# Tuning a nanobody against the chaperone MftB

The starting design is a nanobody that sits across helical and strand surfaces of MftB, a mycofactocin biosynthesis chaperone from Pedobacter. Every structure and binding outcome here comes from computer prediction, not from measurement.

Target sequence, possibly one domain of the protein: MSLYPIAVVYEDVTYHFQVSEYPHYDELRCKFNVYYCGELVATFTPGKDHILHLCKKYGNVKDQLLDLVAEQIEKLYRYGFFLQ

Starting nanobody: EVQLVESGGGLVQPGGSLRLSCAASGVTSRSYVLGWFRQAPGKGREFVATHVRRFSSPRTNYADSVKGRFTISRDNAGNSVYLQMNSLRAEDTAVYYCLFRDLTRDIDDDGYDYWGQGTQVTVSS

Predicted structure:
Amino acid sequence: MSLYPIAVVYEDVTYHFQVSEYPHYDELRCKFNVYYCGELVATFTPGKDHILHLCKKYGNVKDQLLDLVAEQIEKLYRYGFFLQ
Amino acid sequence: EVQLVESGGGLVQPGGSLRLSCAASGVTSRSYVLGWFRQAPGKGREFVATHVRRFSSPRTNYADSVKGRFTISRDNAGNSVYLQMNSLRAEDTAVYYCLFRDLTRDIDDDGYDYWGQGTQVTVSS
Repeated sequence: MSLYPIAVVYEDVTYHFQVSEYPHYDELRCKFNVYYCGELVATFTPGKDHILHLCKKYGNVKDQLLDLVAEQIEKLYRYGFFLQ
Repeated sequence: EVQLVESGGGLVQPGGSLRLSCAASGVTSRSYVLGWFRQAPGKGREFVATHVRRFSSPRTNYADSVKGRFTISRDNAGNSVYLQMNSLRAEDTAVYYCLFRDLTRDIDDDGYDYWGQGTQVTVSS
């Protein structure tokens, strides 16, 4: 399982996240794990409209930061970066 | 509390056009999906088109079956979304449901999904 770095800018500060993908997605599992400073902070799964839905939030990371991370994952996913 | 008011359904001939409207009120989230799913008799609900508002930029998404024929747009002033349906076919016959989804809530949260009552679109000669 590879960790993919994602950086987002919010209020002129750059935040660094890492994202891992569960490669055999099904409706019982969340496809993306999001890490900040080595800790799991959120999980997301894509809907049929290709938009990530928040499965679970584990920390106090701002919703605005998680939204930016979700957007970056959606861009990468849209271009086939994560899945075969 | 989110409320959705749908309008614009009706009977139309093949090749015709319809414009659906959905007005969402009570939206407090800055990140959401607003759009349409449809359900033909005896089938499950099928994704049609969505407008996504995220913190940085909005996007639109379409089902492959409607690309090039349907266009989703939104009101600059509010949380209204429109579906322009052109070149309608018999297989587009369905109840069209407006969907609002709060992207800041967990998928199991009671405030995650809101659905409209649906508007009937019938494509028949």

Residues are numbered sequentially along each chain, not by an antibody scheme, and all swaps are in the nanobody.

The nanobody's CDR2 loop lies along a target helix carrying the acidic D67, E71 and E74, with S31 of CDR1 alongside. Its CDR3 loop follows the target strand from I51 to C55, while framework residue F47 rests against the target's K48 and D49.

## R54K

Can lysine stand in for arginine in CDR2? Predicted binding is much weaker, and the candidate has no reliable placement on the target. The original R54 forms salt bridges with the target's D67 and E74 and hydrogen-bonds to the backbone of its L52. Lysine keeps the charge, but its single amino group probably cannot span these partners as arginine's broad guanidinium does.

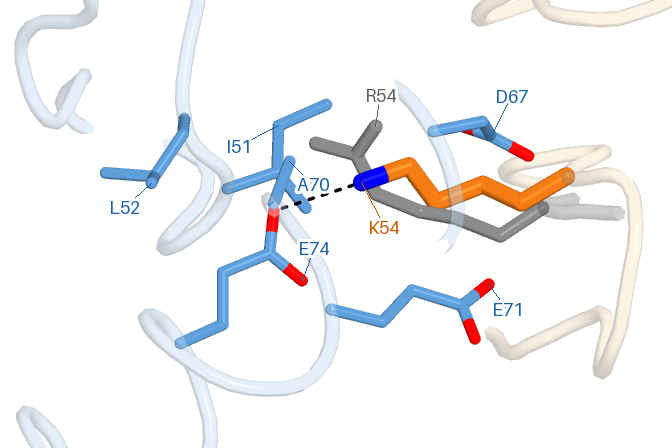
R54K is shown with the old side chain in gray, the new one in orange and target residues, including L52, D67 and E74, in blue. Only one of the repeated predictions is pictured each time, with dashes for its possible hydrogen bonds; a bond that most other predictions lack is treated as absent in the text.

## T50N + R54Y + R59E

What follows from these three CDR2 swaps? Computed binding goes down sharply, leaving no trustworthy pose. T50 only grazes the target's D49, but both arginines pair with its E74. Tyrosine removes one positive charge and glutamate reverses the other, which plausibly suits the acidic helix poorly. The individual effects cannot be separated.

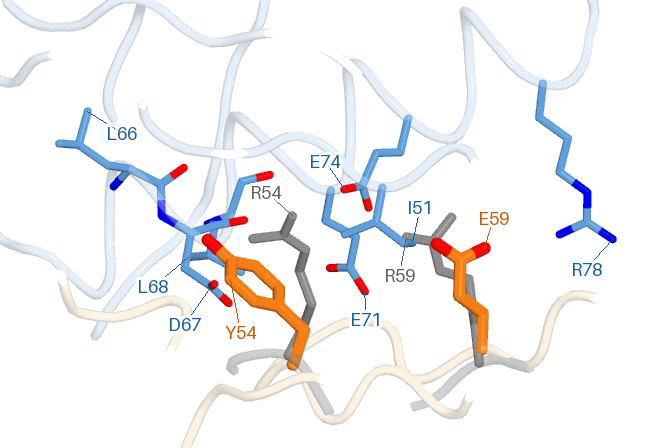
R54Y + R59E is overlaid on the earlier design's pose, near the target's D67, E71, E74 and R78.

## S57D + D106E

How does the design respond to a new acid in CDR2 and a longer one in CDR3? Predicted affinity rises, making this the best design so far. Position 57 just brushes the target's E71 either way. D106 rests only on the target's C55, whereas E106 lies along L54, C55 and K56 and hydrogen-bonds to the backbone of K57. Glutamate's extra reach is a plausible explanation, though neither swap is tested alone.

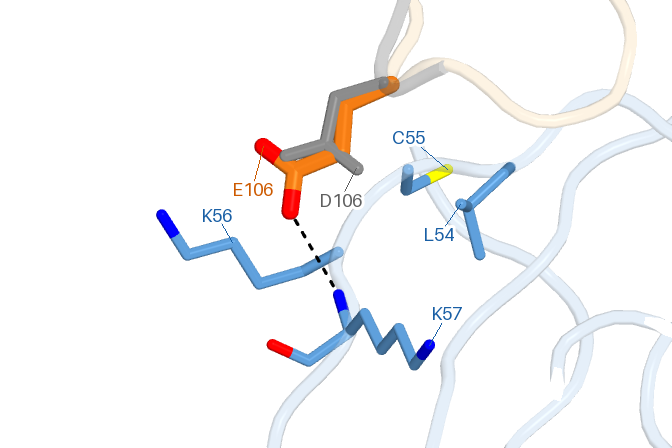
D106E is shown beside the target's L54, C55, K56 and K57.

## V52L + R59M + E106Y

What do three more hydrophobic side chains bring? Together they are predicted to be severely damaging, with no dependable pose. The candidate enlarges V52, which sits against the target's I51, removes the charge that pairs R59 with the target's E74, and replaces the glutamate that reaches the target's K57 backbone. Any of these could contribute, and none is kept.

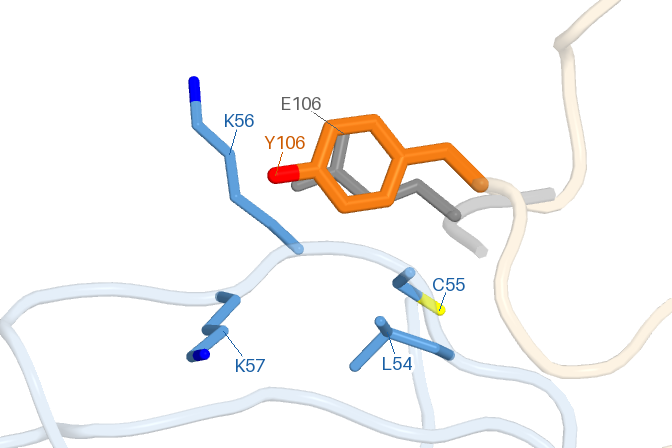
E106Y is shown with target residues L54 through K57.

## F55Y

Does a hydroxyl on this CDR2 ring matter? Computed binding stays about level, so F55 remains. Both rings nestle against the target's Y10, D67 and L68, and both residues hydrogen-bond to D67 through their backbone. Tyrosine also touches the target's Q64, without evident benefit.

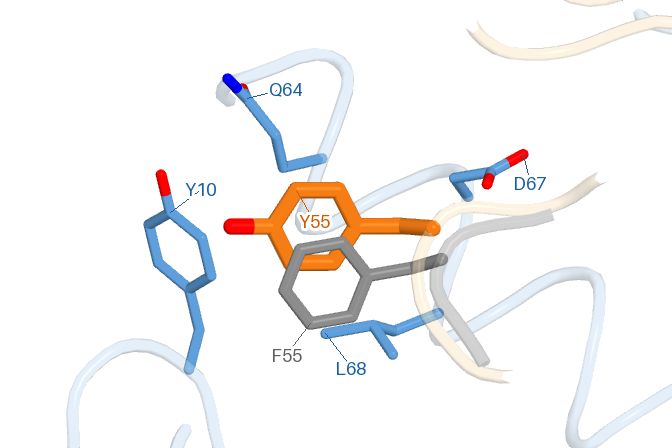
F55Y is shown among the target's Y10, Q64, D67 and L68.

## Y112L

How does leucine fare at this CDR3 position? The swap is predicted to be tolerated, but offers no gain and is not kept. Y112 leans on and hydrogen-bonds to the target's H53, while leucine makes no lasting contact. Elsewhere, the nanobody's R30 gains a salt bridge with the target's D67. Either that compensates or the tyrosine contributes little.

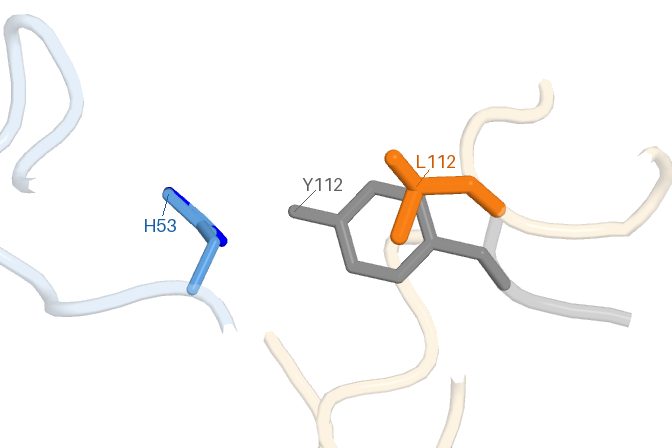
Y112L is shown next to the target's H53.

## R105M

What happens when CDR3 trades this arginine for methionine? Predicted affinity hardly moves, and R105 stays. Either side chain only skims the target's L54, so the charge here appears to matter little.

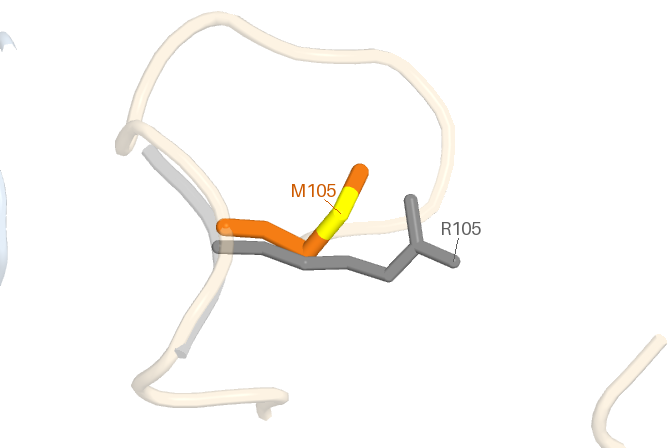
R105M is shown with no target residue close enough to draw.

## Y112E

What about an acid at position 112? Predicted binding is essentially unchanged, and tyrosine is retained. Glutamate loses the hydrogen bond to the target's H53 and scarcely reaches that residue. Taken with the leucine result, this suggests the tyrosine's contact is dispensable.

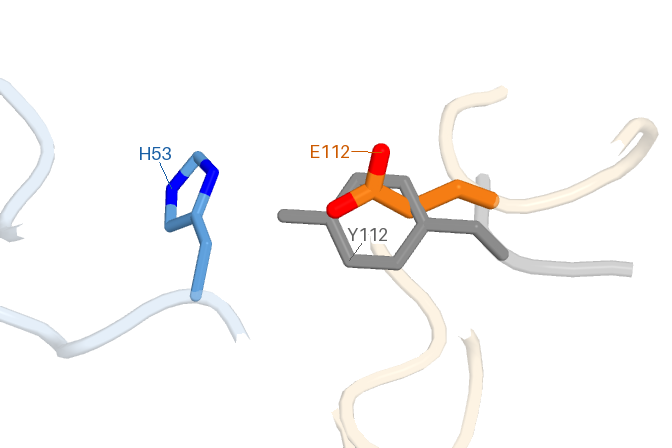
Y112E is shown beside the target's H53.

## R30H + E106Y + I107V

How does one CDR1 swap combine with two in CDR3? The set is expected to hurt and is dropped. H30 grazes the target's D63, where R30 has no regular partner. Y106 covers the target's L54 through K57 but lacks glutamate's hydrogen bond to the K57 backbone. V107 keeps the backbone hydrogen bond to the target's L54, while its packing shifts from H53 and L54 to H53 and C55. The missing bond at 106 is one possible cause, but it is not isolated.

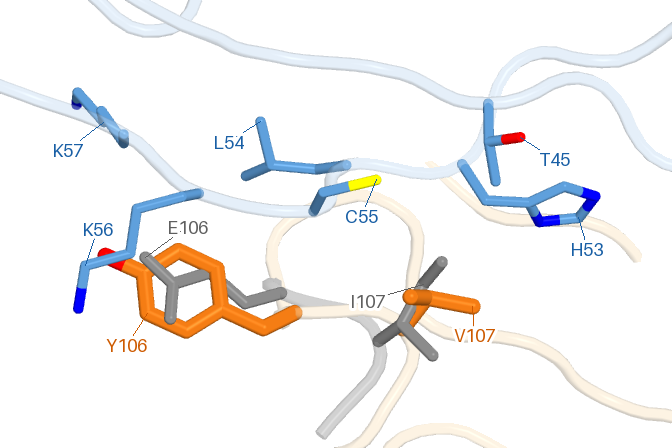
E106Y + I107V is shown along the target's H53 through K57.

## R54Y + F55Y

What do neighboring tyrosines do in CDR2? Predicted affinity falls steeply, and no convincing pose emerges. F55Y alone is neutral, so suspicion falls on R54Y. Tyrosine cannot reproduce arginine's salt bridges with the target's D67 and E74.

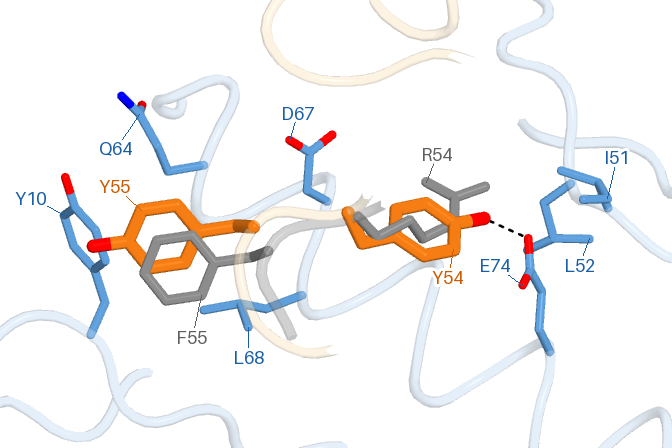
R54Y + F55Y is shown with the target's Y10, L52, D67, L68 and E74.

## S31R

How does an arginine in CDR1 fare near the acidic helix? Computed binding goes down, so S31 stays. Arginine replaces serine's hydrogen bond to the target's D67 with salt bridges to D63 and D67. However, the nanobody's F55 loses its packing against the target's Y10 and L68 and its backbone hydrogen bond to D67. The bulky newcomer seems to dislodge contacts worth more than those it adds.

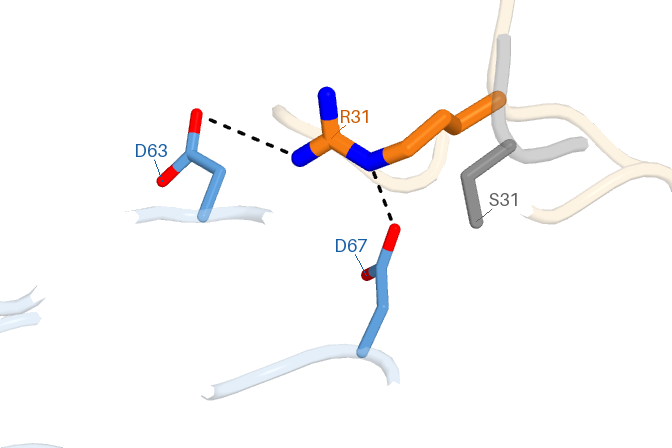
S31R is shown beside the target's D63 and D67.

## S56G + R101K

What comes of a smaller side chain in each of CDR2 and CDR3? The pair is predicted to be tolerated, without improvement, and is set aside. G56 still hydrogen-bonds to the target's E71, using its backbone. K101 settles against the target's H53, whereas R101 only brushes D49 and H53. Neither original side chain appears essential.

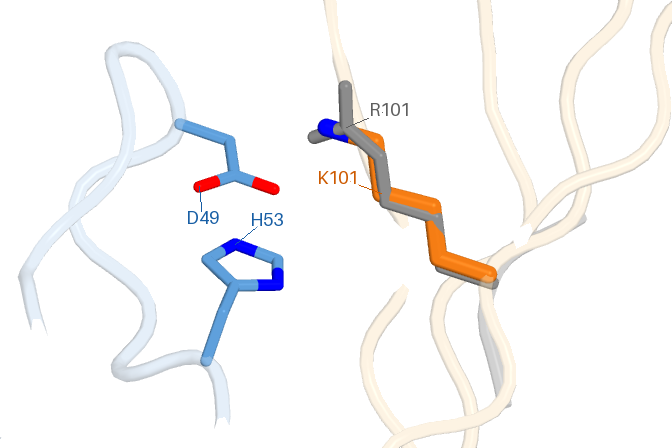
R101K is shown near the target's D49 and H53.

## F55Y + P58E + T104S

How does the tyrosine at 55 perform with these two companions? Predicted binding is stronger, and this candidate becomes the best design so far. Y55 again adds the target's Q64 to the ring's contacts. Position 58 has no persistent contact before or after, and position 104 remains at the fringe of the target's L54 and D63. The nanobody's D57 now presses against the target's E71, despite their like charges. These contacts do not readily explain the gain, especially as F55Y alone is neutral. Removing proline may let CDR2 settle differently.

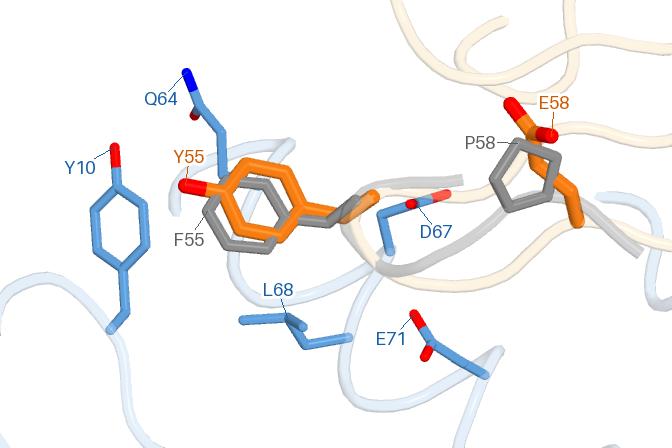
F55Y + P58E is shown with the target's Y10, Q64, D67, L68 and E71.

## S56R + R59Q

What if CDR2 gains an arginine at 56 and gives one up at 59? Computed binding holds roughly steady, and neither swap is adopted. R56 exchanges serine's hydrogen bonding to the target's E71 for a bond to the V9 backbone and packing on L68. Q59 loses the salt bridge to the target's E74, but touches I51 and turns a like-charge encounter with R78 into a hydrogen bond. The nanobody's D57 also pairs with the target's K75. Gains and losses may cancel.

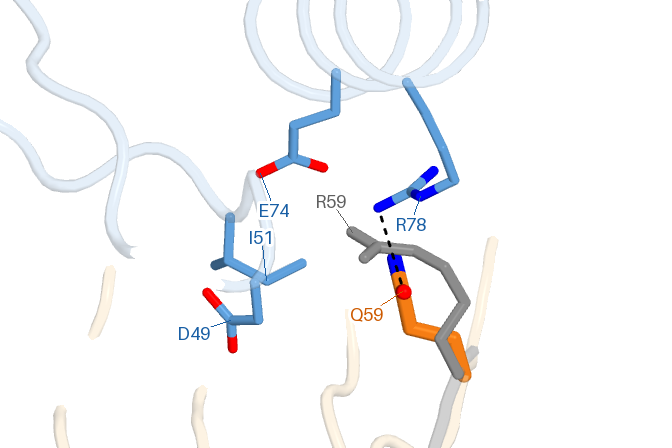
R59Q is shown among the target's D49, I51, E74 and R78.

## R54F + R101L

Can hydrophobic residues replace these two arginines? This is expected to hurt badly, and the candidate finds no credible pose. R101 makes only glancing contact with the target's H53, whereas R54 links its L52, D67 and E74. Phenylalanine offers neither charge nor side-chain hydrogen bonds, making it the likelier cause, in line with the other swaps at 54.

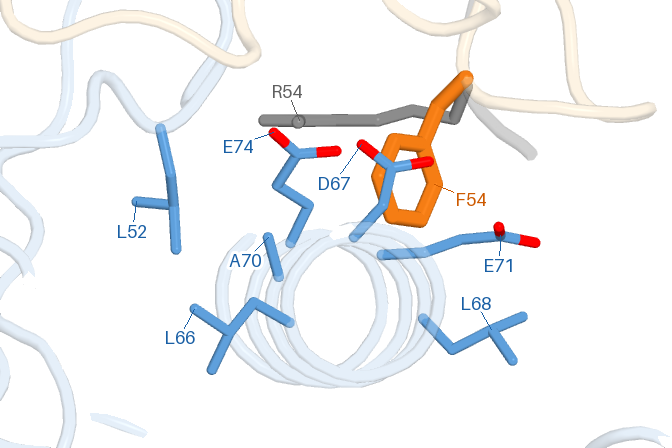
R54F is overlaid on the earlier design's pose, near the target's L52, D67 and E74.

## R30S

Does shortening this CDR1 side chain make a difference? Predicted affinity is about the same, so R30 is left in place. Neither residue holds a contact with the target, which fits the lack of effect.

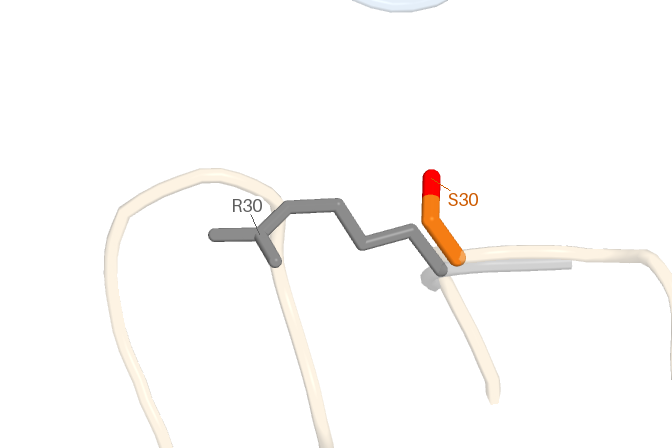
R30S is shown without target residues, as none lies close enough.

## D113E

What does lengthening this CDR3 acid do? The swap is predicted to be advantageous and joins the best design so far. Neither aspartate nor glutamate touches the target consistently, so contacts leave the gain unexplained. An indirect effect on loop shape is possible.

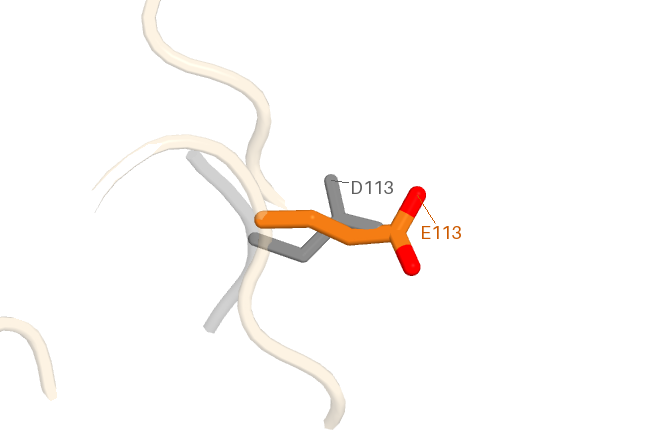
D113E is shown with no target residue near enough to include.

## D57K + I107Y

How do a charge reversal in CDR2 and a ring in CDR3 work together? Predicted binding is weaker, and both swaps are discarded. K57 removes the like-charge pairing with the target's E71 but forms no salt bridge. Y107 keeps the backbone hydrogen bond to the target's L54 and packing on C55, yet loses isoleucine's packing on H53 and L54. The nanobody's R101 picks up contact with that histidine. A poorer fit along the strand may be responsible, although D57K could contribute.

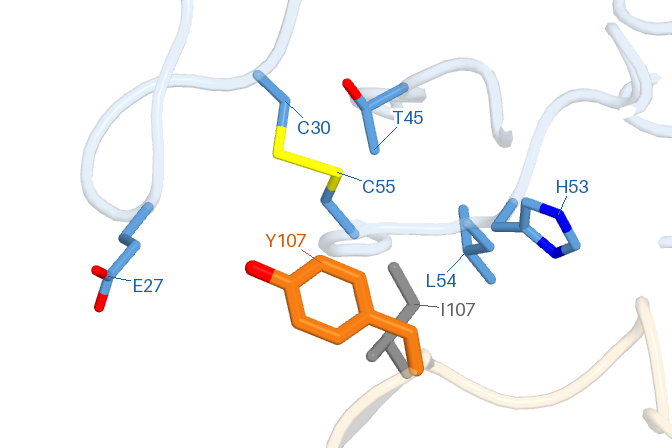
I107Y is shown with target residues including H53, L54 and C55.

## The resulting design

The best design overall carries F55Y + S57D + P58E + T104S + D106E + D113E. Its predicted binding is far stronger than that of the start, and its interface is modelled with confidence.

Final nanobody: EVQLVESGGGLVQPGGSLRLSCAASGVTSRSYVLGWFRQAPGKGREFVATHVRRYSDERTNYADSVKGRFTISRDNAGNSVYLQMNSLRAEDTAVYYCLFRDLSREIDDDGYEYWGQGTQVTVSS

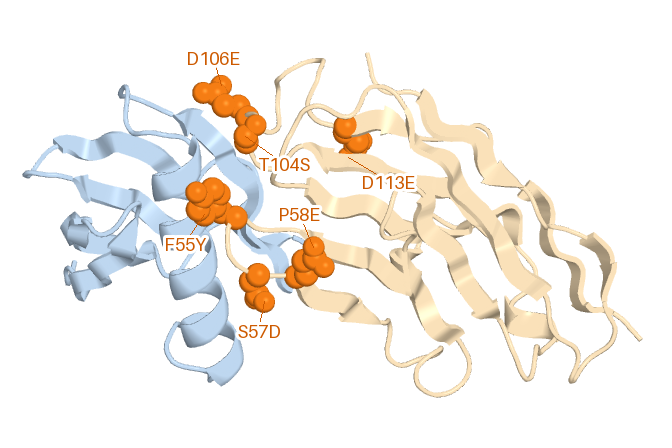
The whole final complex is shown with the target in pale blue, the nanobody in pale orange and side chains that differ from the start as orange spheres.

## What MftB wants from a binder

Above all, the predictions favor arginine at nanobody position 54, joining the target's D67, E74 and L52 backbone. Every candidate without it fares far worse, even with lysine. Beside it, they favor phenylalanine or tyrosine at 55 against the target's Y10 and L68, with a small serine at 31 that leaves the ring undisturbed.

Along the target's strand, they favor isoleucine at 107, which combines packing with a backbone hydrogen bond, and glutamate at 106, which in the final model reaches the K57 backbone and forms a salt bridge with K56. Both preferences rest on combined swaps. The nanobody's V52 and L103 cover the target's I51 at both start and finish.

Nanobody positions 30, 56, 101, 105 and 112 accept some variation, as does 59 when glutamine accompanies R56. Glutamate at 113 is favored without any direct contact. The predictions argue against replacing R54, putting arginine at 31, or using the tested combinations with tyrosine at 106 or 107. Even on this acidic helix, an added salt bridge can lower predicted affinity when a well-seated neighbor loses its hold.